# A helical minibinder against a polyketide cyclase/dehydrase

A lone lysine stands out in the site studied here, the only charged residue on a surface made largely of nonpolar side chains and glycines. The site belongs to a polyketide cyclase/dehydrase from Prymnesiophyceae, possibly one domain of a larger protein, and the binder was a 66-residue helical miniprotein. All structures and binding outcomes described below came from computation, and none was measured.

Target sequence: MGVHVRTDDVRATPARIWSACFTDMKWETWDPDVVELANVQGGLVDGGSFDFIMKEGPVKRVPCKLSNVNEAESLTFSGRAMGGLLTFKGTVELKPKEGTSTTITYTFELGGCVGGLAGNSKAVVGGVEQGLANMKSLSEA

Starting binder: YREEVAKMTPDQKKTLQEKPIFAFIAESNDKYEKAKDSKGALKEFLKEFARKYGELKALLAEIENA

Computed backbone of the complex, before any changes:
Amino acid sequence: MGVHVRTDDVRATPARIWSACFTDMKWETWDPDVVELANVQGGLVDGGSFDFIMKEGPVKRVPCKLSNVNEAESLTFSGRAMGGLLTFKGTVELKPKEGTSTTITYTFELGGCVGGLAGNSKAVVGGVEQGLANMKSLSEA
Amino acid sequence: YREEVAKMTPDQKKTLQEKPIFAFIAESNDKYEKAKDSKGALKEFLKEFARKYGELKALLAEIENA
């Protein structure tokens, strides 16, 4: 079972984080595993979809759907590869704090048969940690 | 072999395990993509996947328990 949760405080409003990291659908600006998004349909909305074009790793292109998209509050991204033998789910949650600060919680999980093999790999753990750090840096810039 | 692996740190064992894991996933994805549009080919893919998955799990356990 490979559910990874990382939380950090960011000196930016939820709206700033949202616009800096997610609104333009340039996922690669903060996610170290992603080269770009392809086949983007619907944009940043519930039921929006795209393919992750992965920088490295064993699966180069992974279809993804967005759900629970609440502007400046949360989003969920999830998908499947190999007919469901590999699944993934991630969430970003933004909780306002005093002043102009926000608590970000970034959750990521691999599932399916493949998730049992790879879900706690250094690549997955490192990607979650670096992704959150990058969201923070981008938002505070 | 087993003695060399037994001297590894947990991080080193993890690194050793990850190479065959990622190779298996990459190979399996390629085979899935070639098989997915034929029910017969997909069935054969799944049989081979299950066999290799079992072999891989055994290897990973050997590394873990060294």

The target's lysine, K122, lay beside N120 and S121. Next to them, C113, V114, L117 and A118 formed a helical patch, and the site continued across the P58 loop to M82, G83 and L85. The binder's second helix ran the length of this surface, while its third covered target L85, C113 and L117. In each round, a script made substitutions in the best design so far, and the variant was compared with that design.

## The proline loop and the lysine edge

The first round combined E18Q, F22V and I25T. Binder E18 had rested on target S121 and K122 and hydrogen-bonded to the K122 backbone, F22 had touched target P58, S121 and A123, and I25 had lain against target P58 and V114. The prediction put the variant level with the starting design, which was kept. Q18 only grazed S121 and V22 retained just P58, whereas T25 held both partners of the isoleucine. Binder K14 and T15 lost their hydrogen bonds and F24 left target L117, but F49 reached target V114, which may have offset some of the losses.

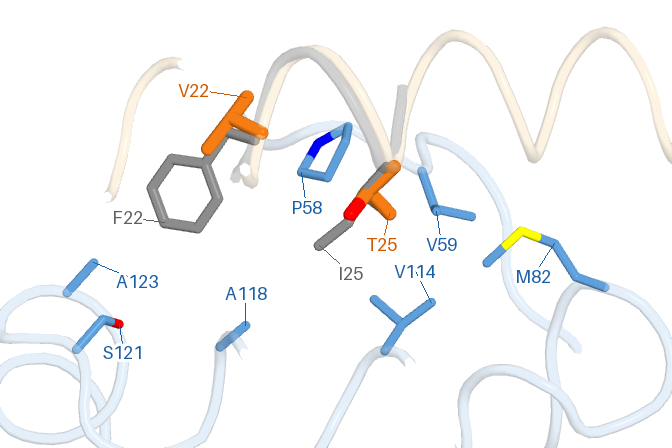
Binder I25T and F22V near target P58, V114 and S121, with old side chains in gray, new ones in orange and target residues in blue. These views use one predicted model apiece and draw its polar contacts as dashes; the description keeps to bonds found in a majority of the models.

E18Q returned in round 2 with I25S and F49D. Besides the same glutamate and isoleucine, this replaced binder F49, which had covered target L85 and C113. The variant came out far behind in the prediction, and no reliable binding arrangement emerged. Aspartate would bring a charge to a nonpolar patch, and serine lacks threonine's methyl group, so either could have undermined the packing.

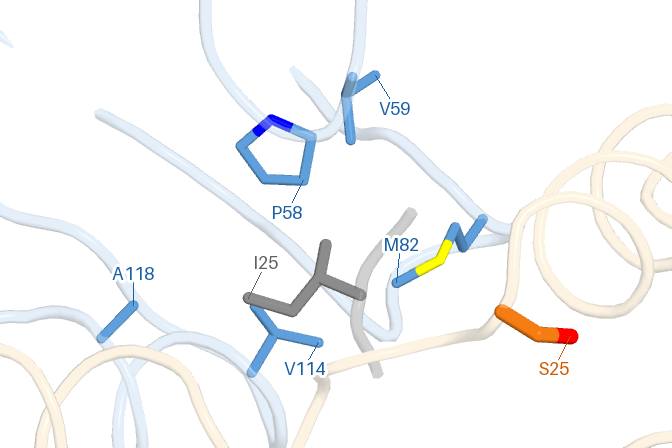
Binder I25S near target P58 and V114, with the variant superimposed on the earlier design's pose.

Round 3 made one substitution, K14Q, at a binder lysine that had hydrogen-bonded to the backbone of target N120. This design came out ahead in the prediction and became the best so far. Glutamine preserved the bond and also settled against target K122, although binder F22 lost touch with target A123. Removing a positive charge near the target's lysine plausibly eased repulsion.

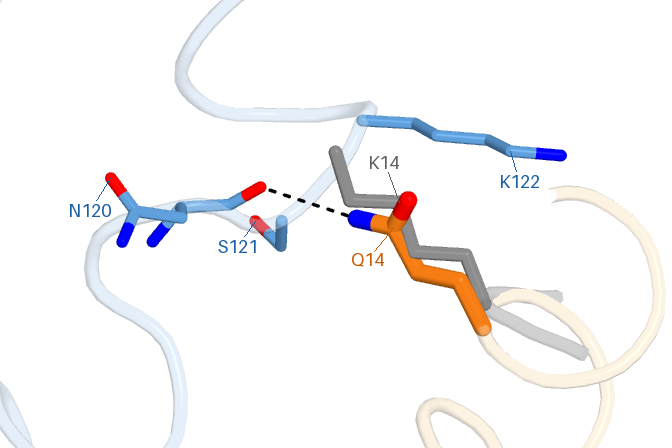
Binder K14Q beside target N120, S121 and K122.

In round 4, A26K lengthened a binder side chain that had sat against target P58. The predicted standing was unchanged, and alanine stayed. Lysine touched the same proline and nothing more, suggesting that the position had room for a longer chain but little use for it.

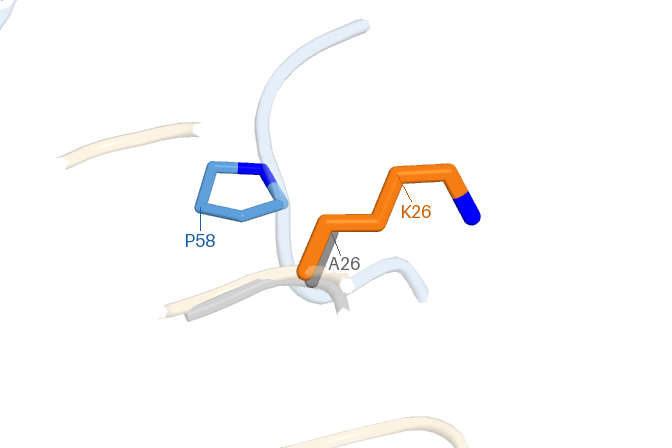
Binder A26K next to target P58.

## The nonpolar center and its polar border

Round 5 shortened three binder residues through D11S, F49A and L56V. D11 had formed a salt bridge with target K122, F49 now lay on target M82, L85 and C113, and L56 touched target L117. The result fell behind in the prediction. Serine scarcely reached K122, alanine kept only L85, and valine still met L117. Binder Q14 and E18 also lost their hydrogen bonds. New contacts, from binder F24 to target L85 and from binder N29 to the target P58 backbone, apparently did not make up for the missing ring and salt bridge.

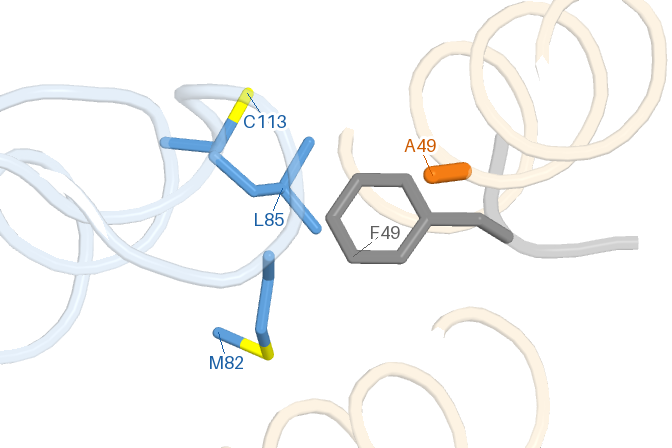
Binder F49A facing target M82, L85 and C113.

E18D and I25T were paired in round 6. The binder's glutamate had contacted target S121 and the K122 backbone, and its isoleucine target P58 and V114. The pair came out ahead in the prediction, and both substitutions were carried forward. The smaller residues kept those contacts while their surroundings shifted: binder F22 traded target S121 for G57, binder F49 reached target V114, and binder K57 met target L117. Binder Q14 lost its bond to target N120 and its packing on K122. Shorter side chains may have let the helices seat more favorably, though neither substitution was tested alone.

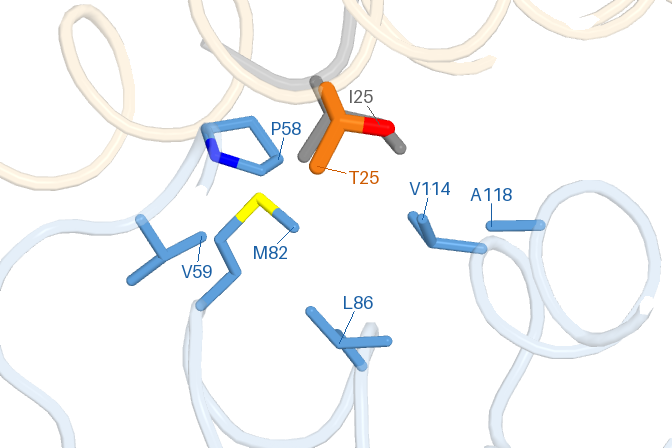
Binder I25T among target P58, V59, M82 and V114.

Round 7 tried D18T and F49L. Binder D18 had held target S121 and the K122 backbone, while F49 spanned target L85, C113 and V114. In the prediction this variant dropped far behind, with no dependable placement on the target. Leucine is nonpolar but may be too small to replace the ring, and threonine removed a carboxylate near the target's lysine. Their effects could not be separated.

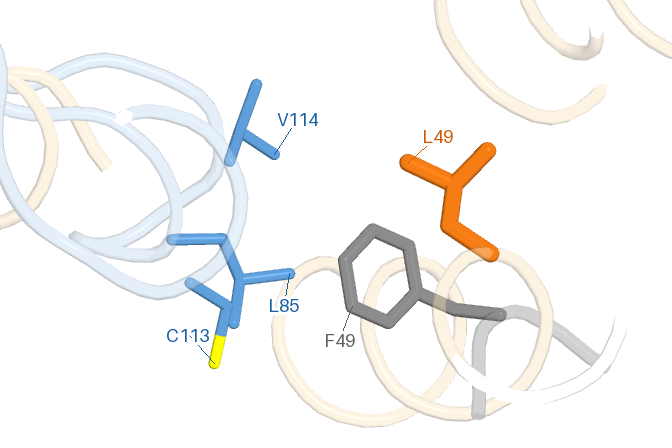
Binder F49L near target L85, C113 and V114, shown on the earlier design's pose.

The substitutions of round 8 were F24R and L60Y. Binder F24 had only brushed target V114, and L60 had come to rest on target L117. This design, too, finished far behind in the prediction, and its position on the target was uncertain. Arginine may have been poorly suited to such nonpolar surroundings, or tyrosine may have crowded the residues around L117.

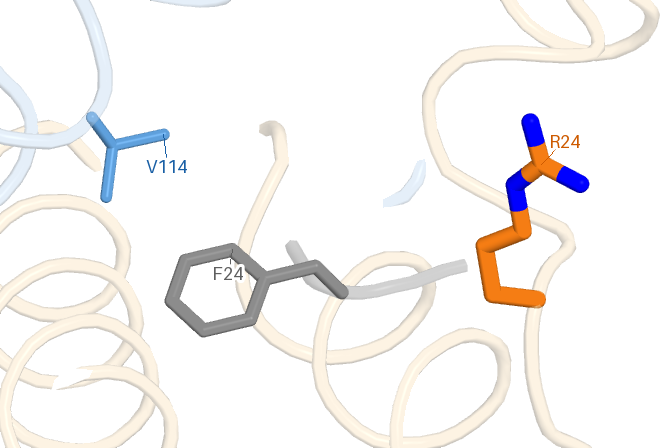
Binder F24R near target V114, with the variant overlaid on the earlier design's pose.

## The two ends of the second helix

Round 9 brought together Q14E, T25L and Y32Q. Binder Q14 had been lightly touching target N120, S121 and K122, and T25 lay on target P58 and V114. At the far end, binder Y32 covered target M82 and G83 and hydrogen-bonded to the G83 backbone. The combination came out far behind in the prediction and yielded no convincing complex. Losing the tyrosine's broad ring was one plausible cause. Leucine also branches differently from threonine and isoleucine, and may have fitted poorly at position 25.

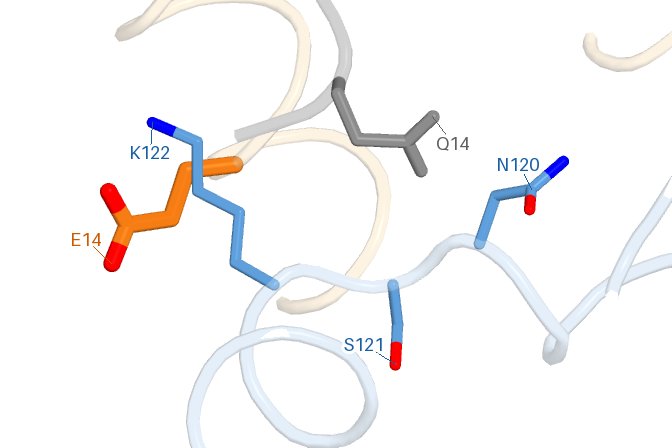
Binder Q14E beside target N120, S121 and K122, placed on the earlier design's pose.

Round 10 introduced Y1N, S28M and S38D. Binder Y1 and S38 lay in loops without lasting contact with the target, and S28 just grazed target M82. The variant moved ahead in the prediction, and all three substitutions entered the best design so far. N1 and D38 remained clear of the target, and M28 touched M82 only lightly. The contacts did not explain the gain.

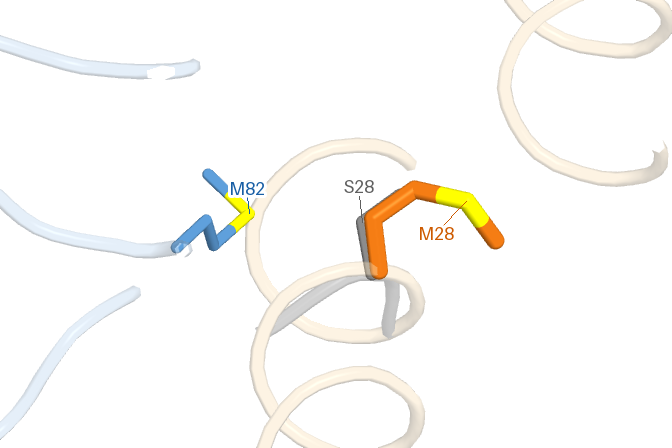
Binder S28M next to target M82.

In round 11, Q14W and D18Y were combined with Y53V. Binder Q14 had skimmed target N120 through K122, and D18 had engaged target S121 and the K122 backbone. Binder Y53 had lain on target C113 and L117, hydrogen-bonding to the C113 backbone. The prediction placed this variant behind. Tryptophan leaned on S121, but Y18 found no steady partner and V53 hardly reached the target. Binder T15 lost its bond to target K122, and binder I21 and L56 left target A118 and L117, respectively. Both the polar edge and the helical patch seemed to have loosened.

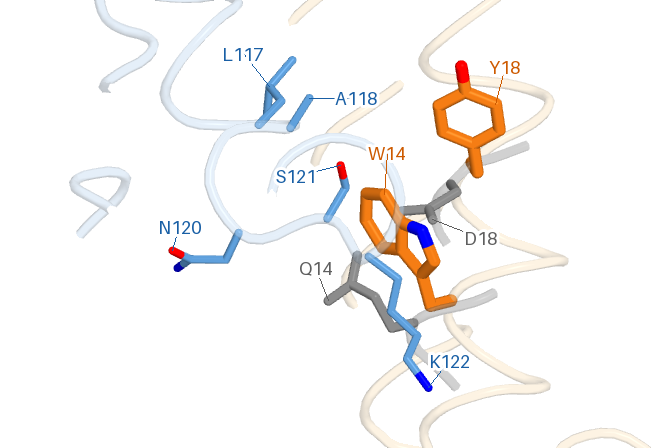
Binder Q14W and D18Y near target N120, S121 and K122.

## The aromatic contacts

Round 12 replaced two binder phenylalanines with F22L and F45A. The former had covered target G57 and P58, the latter target L85. The design came out behind in the prediction. Leucine kept P58 alone, and alanine made no lasting contact. Binder F49 picked up target M82, but binder Y53 lost its bond to the target C113 backbone. Reduced nonpolar coverage was a likely cause, although the still smaller V22 had been tolerated in the first round's combination, which casts more suspicion on F45A.

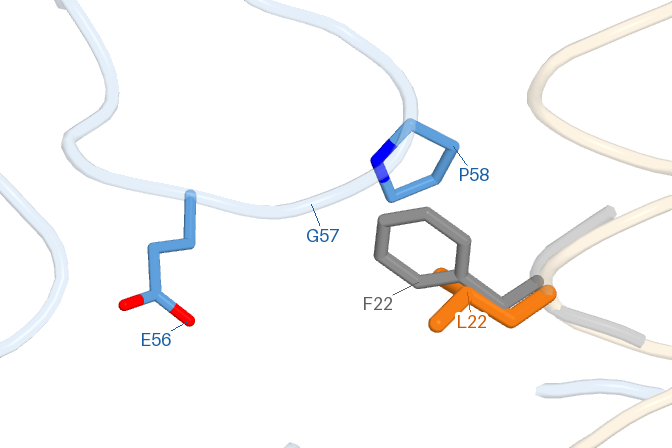
Binder F22L against target G57 and P58.

D18N and F22Y followed in round 13, altering the binder's contacts with target S121 and K122 and with target G57 and P58, respectively. This pair trailed the best design so far in the prediction. Tyrosine kept the ring's packing and added a hydrogen bond to the G57 backbone, while binder Q14 regained its bond to target N120. However, asparagine barely met S121, the bonds from binder positions 15 and 18 to K122 disappeared, and binder L60 left target L117. Weakening the hold on K122 may have cost more than the new bonds supplied.

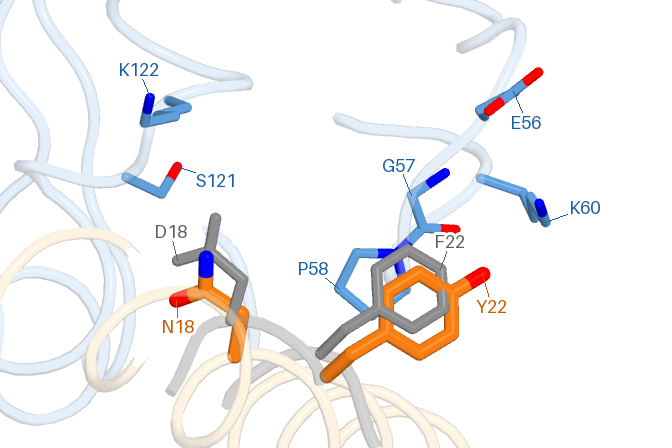
Binder F22Y and D18N near target G57, P58, S121 and K122.

Round 14 joined Y32E to L60H. Binder Y32 had packed on target M82 and G83 and bonded to the G83 backbone, and L60 had touched target L117. The variant landed behind in the prediction. Glutamate retained M82 but lost G83, histidine still met L117, and the backbone of binder D11 gained a bond to target K122. Glycine leaves its backbone exposed to a flat ring, and glutamate probably could not cover it as tyrosine had.

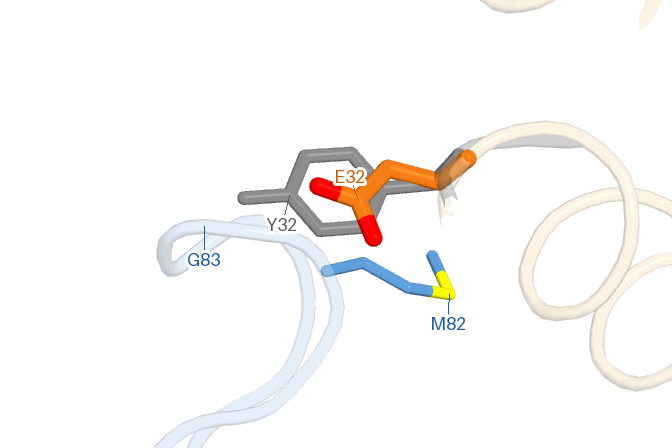
Binder Y32E beside target M82 and G83.

Round 15 revisited those positions with Y32L and L60Y, and added D11E at the binder's salt bridge to target K122. The set came out far behind in the prediction. Despite keeping its charge, E11 had no stable contact, suggesting that side-chain length mattered. L32 touched target M82 but missed G83, Y60 stayed on target L117, and binder Q14 settled against target N120. Both variants containing L60Y had now suffered large predicted setbacks, though each carried other substitutions.

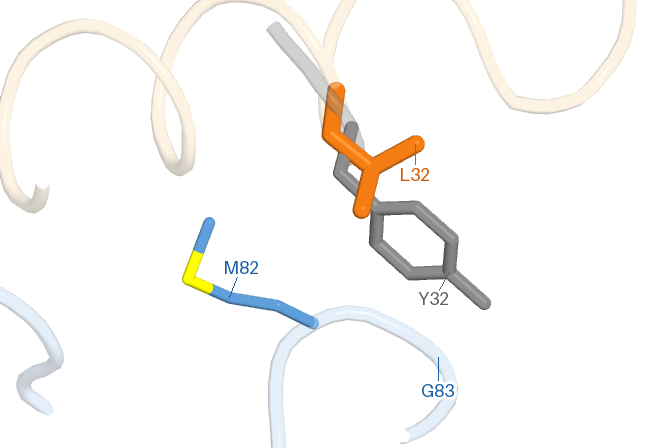
Binder Y32L facing target M82 and G83.

## Around the target's L117

Round 16 tested L56F alone, enlarging a binder residue that had packed against target L117. The substitution left the design behind in the prediction. Phenylalanine kept that contact and binder F24 joined it, but binder L60 lost it. The ring probably disturbed a cluster that leucine already fitted well.

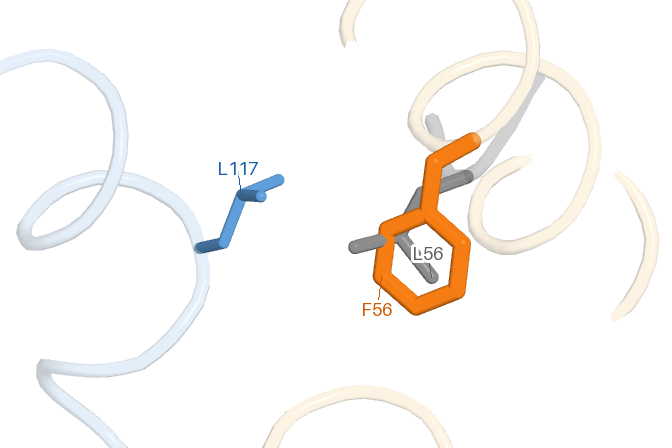
Binder L56F against target L117.

In round 17, L56F was accompanied by N29W and Y53V. Binder L56 had touched target L117, N29 had lain on target V59 and M82, and Y53 had engaged target C113 and L117. The prediction put this design far behind. Tryptophan reached no new partners, valine lost steady contact, and binder F24 again took the place of L60 on L117. Losing the tyrosine's packing and hydrogen bond likely compounded the effect of L56F, though the bulky tryptophan may also have contributed.

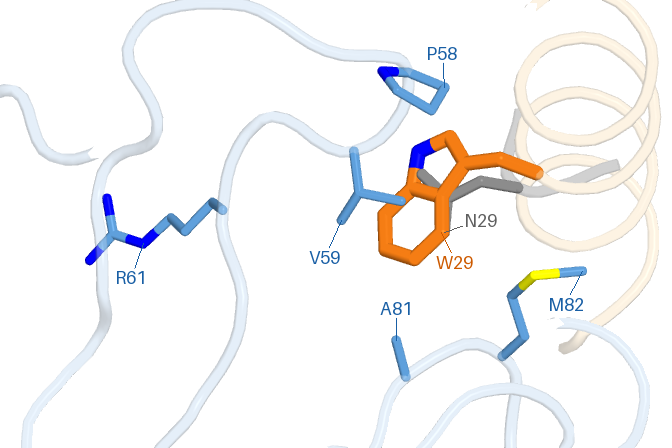
Binder N29W near target P58, V59 and M82.

Round 18 made the substitution I21T, where the binder's isoleucine had rested on target L117 and A118. The variant drew level in the prediction, and isoleucine was retained. Threonine kept only A118, while target K122 gained a bond from the binder D11 backbone and packing from binder Q14. These changes may have roughly cancelled.

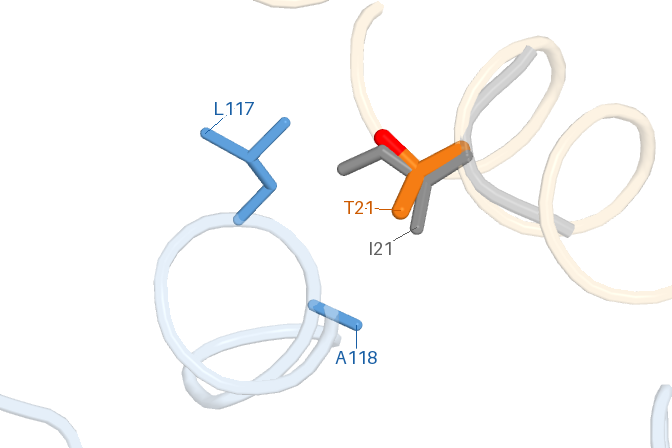
Binder I21T beside target L117 and A118.

## The interface as a whole

The best design overall was that of round 10, carrying Y1N, K14Q, E18D, I25T, S28M and S38D. It came out far ahead of the starting design in the prediction, with a confidently modelled interface.

Final binder: NREEVAKMTPDQKQTLQDKPIFAFTAEMNDKYEKAKDDKGALKEFLKEFARKYGELKALLAEIENA

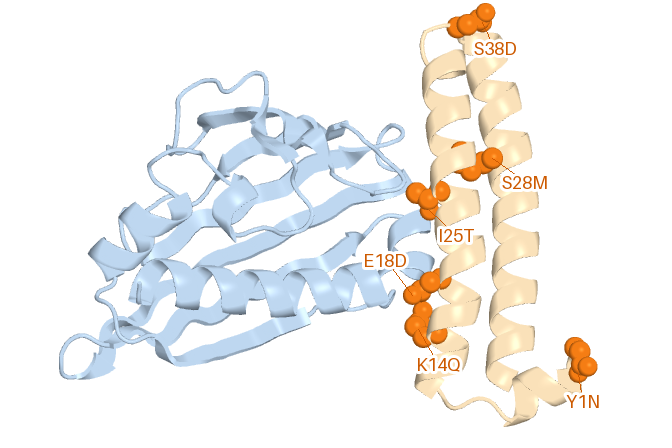
The final complex, with the target in pale blue, the binder in pale orange and the side chains that differ from the start as orange spheres.

The predictions favored aromatic coverage of the target's nonpolar surface, with binder F45 and F49 on target L85 and binder F22 on the P58 loop. Tyrosine suited binder positions 32 and 53, where it both packed and hydrogen-bonded to the backbones of target G83 and C113. Every variant that replaced binder residue 32, 45, 49 or 53 fell behind, although each included other substitutions.

Around target L117, the predictions favored leucine at binder positions 56 and 60, supported by I21 and K57. A small, branched threonine fitted at binder position 25, against target P58 and V114, while positions 21 and 26 tolerated some change. At target K122, the preferred binder residues were short and polar: aspartate at 11 and 18 and threonine at 15, with neutral glutamine rather than lysine at 14.

The predictions argued against a bulky ring at binder position 56 and, less directly, at 60. They also discouraged combinations that placed charge on the nonpolar patch, shrank the aromatic residues covering it, or gave up the aspartates' hold on the target's lysine.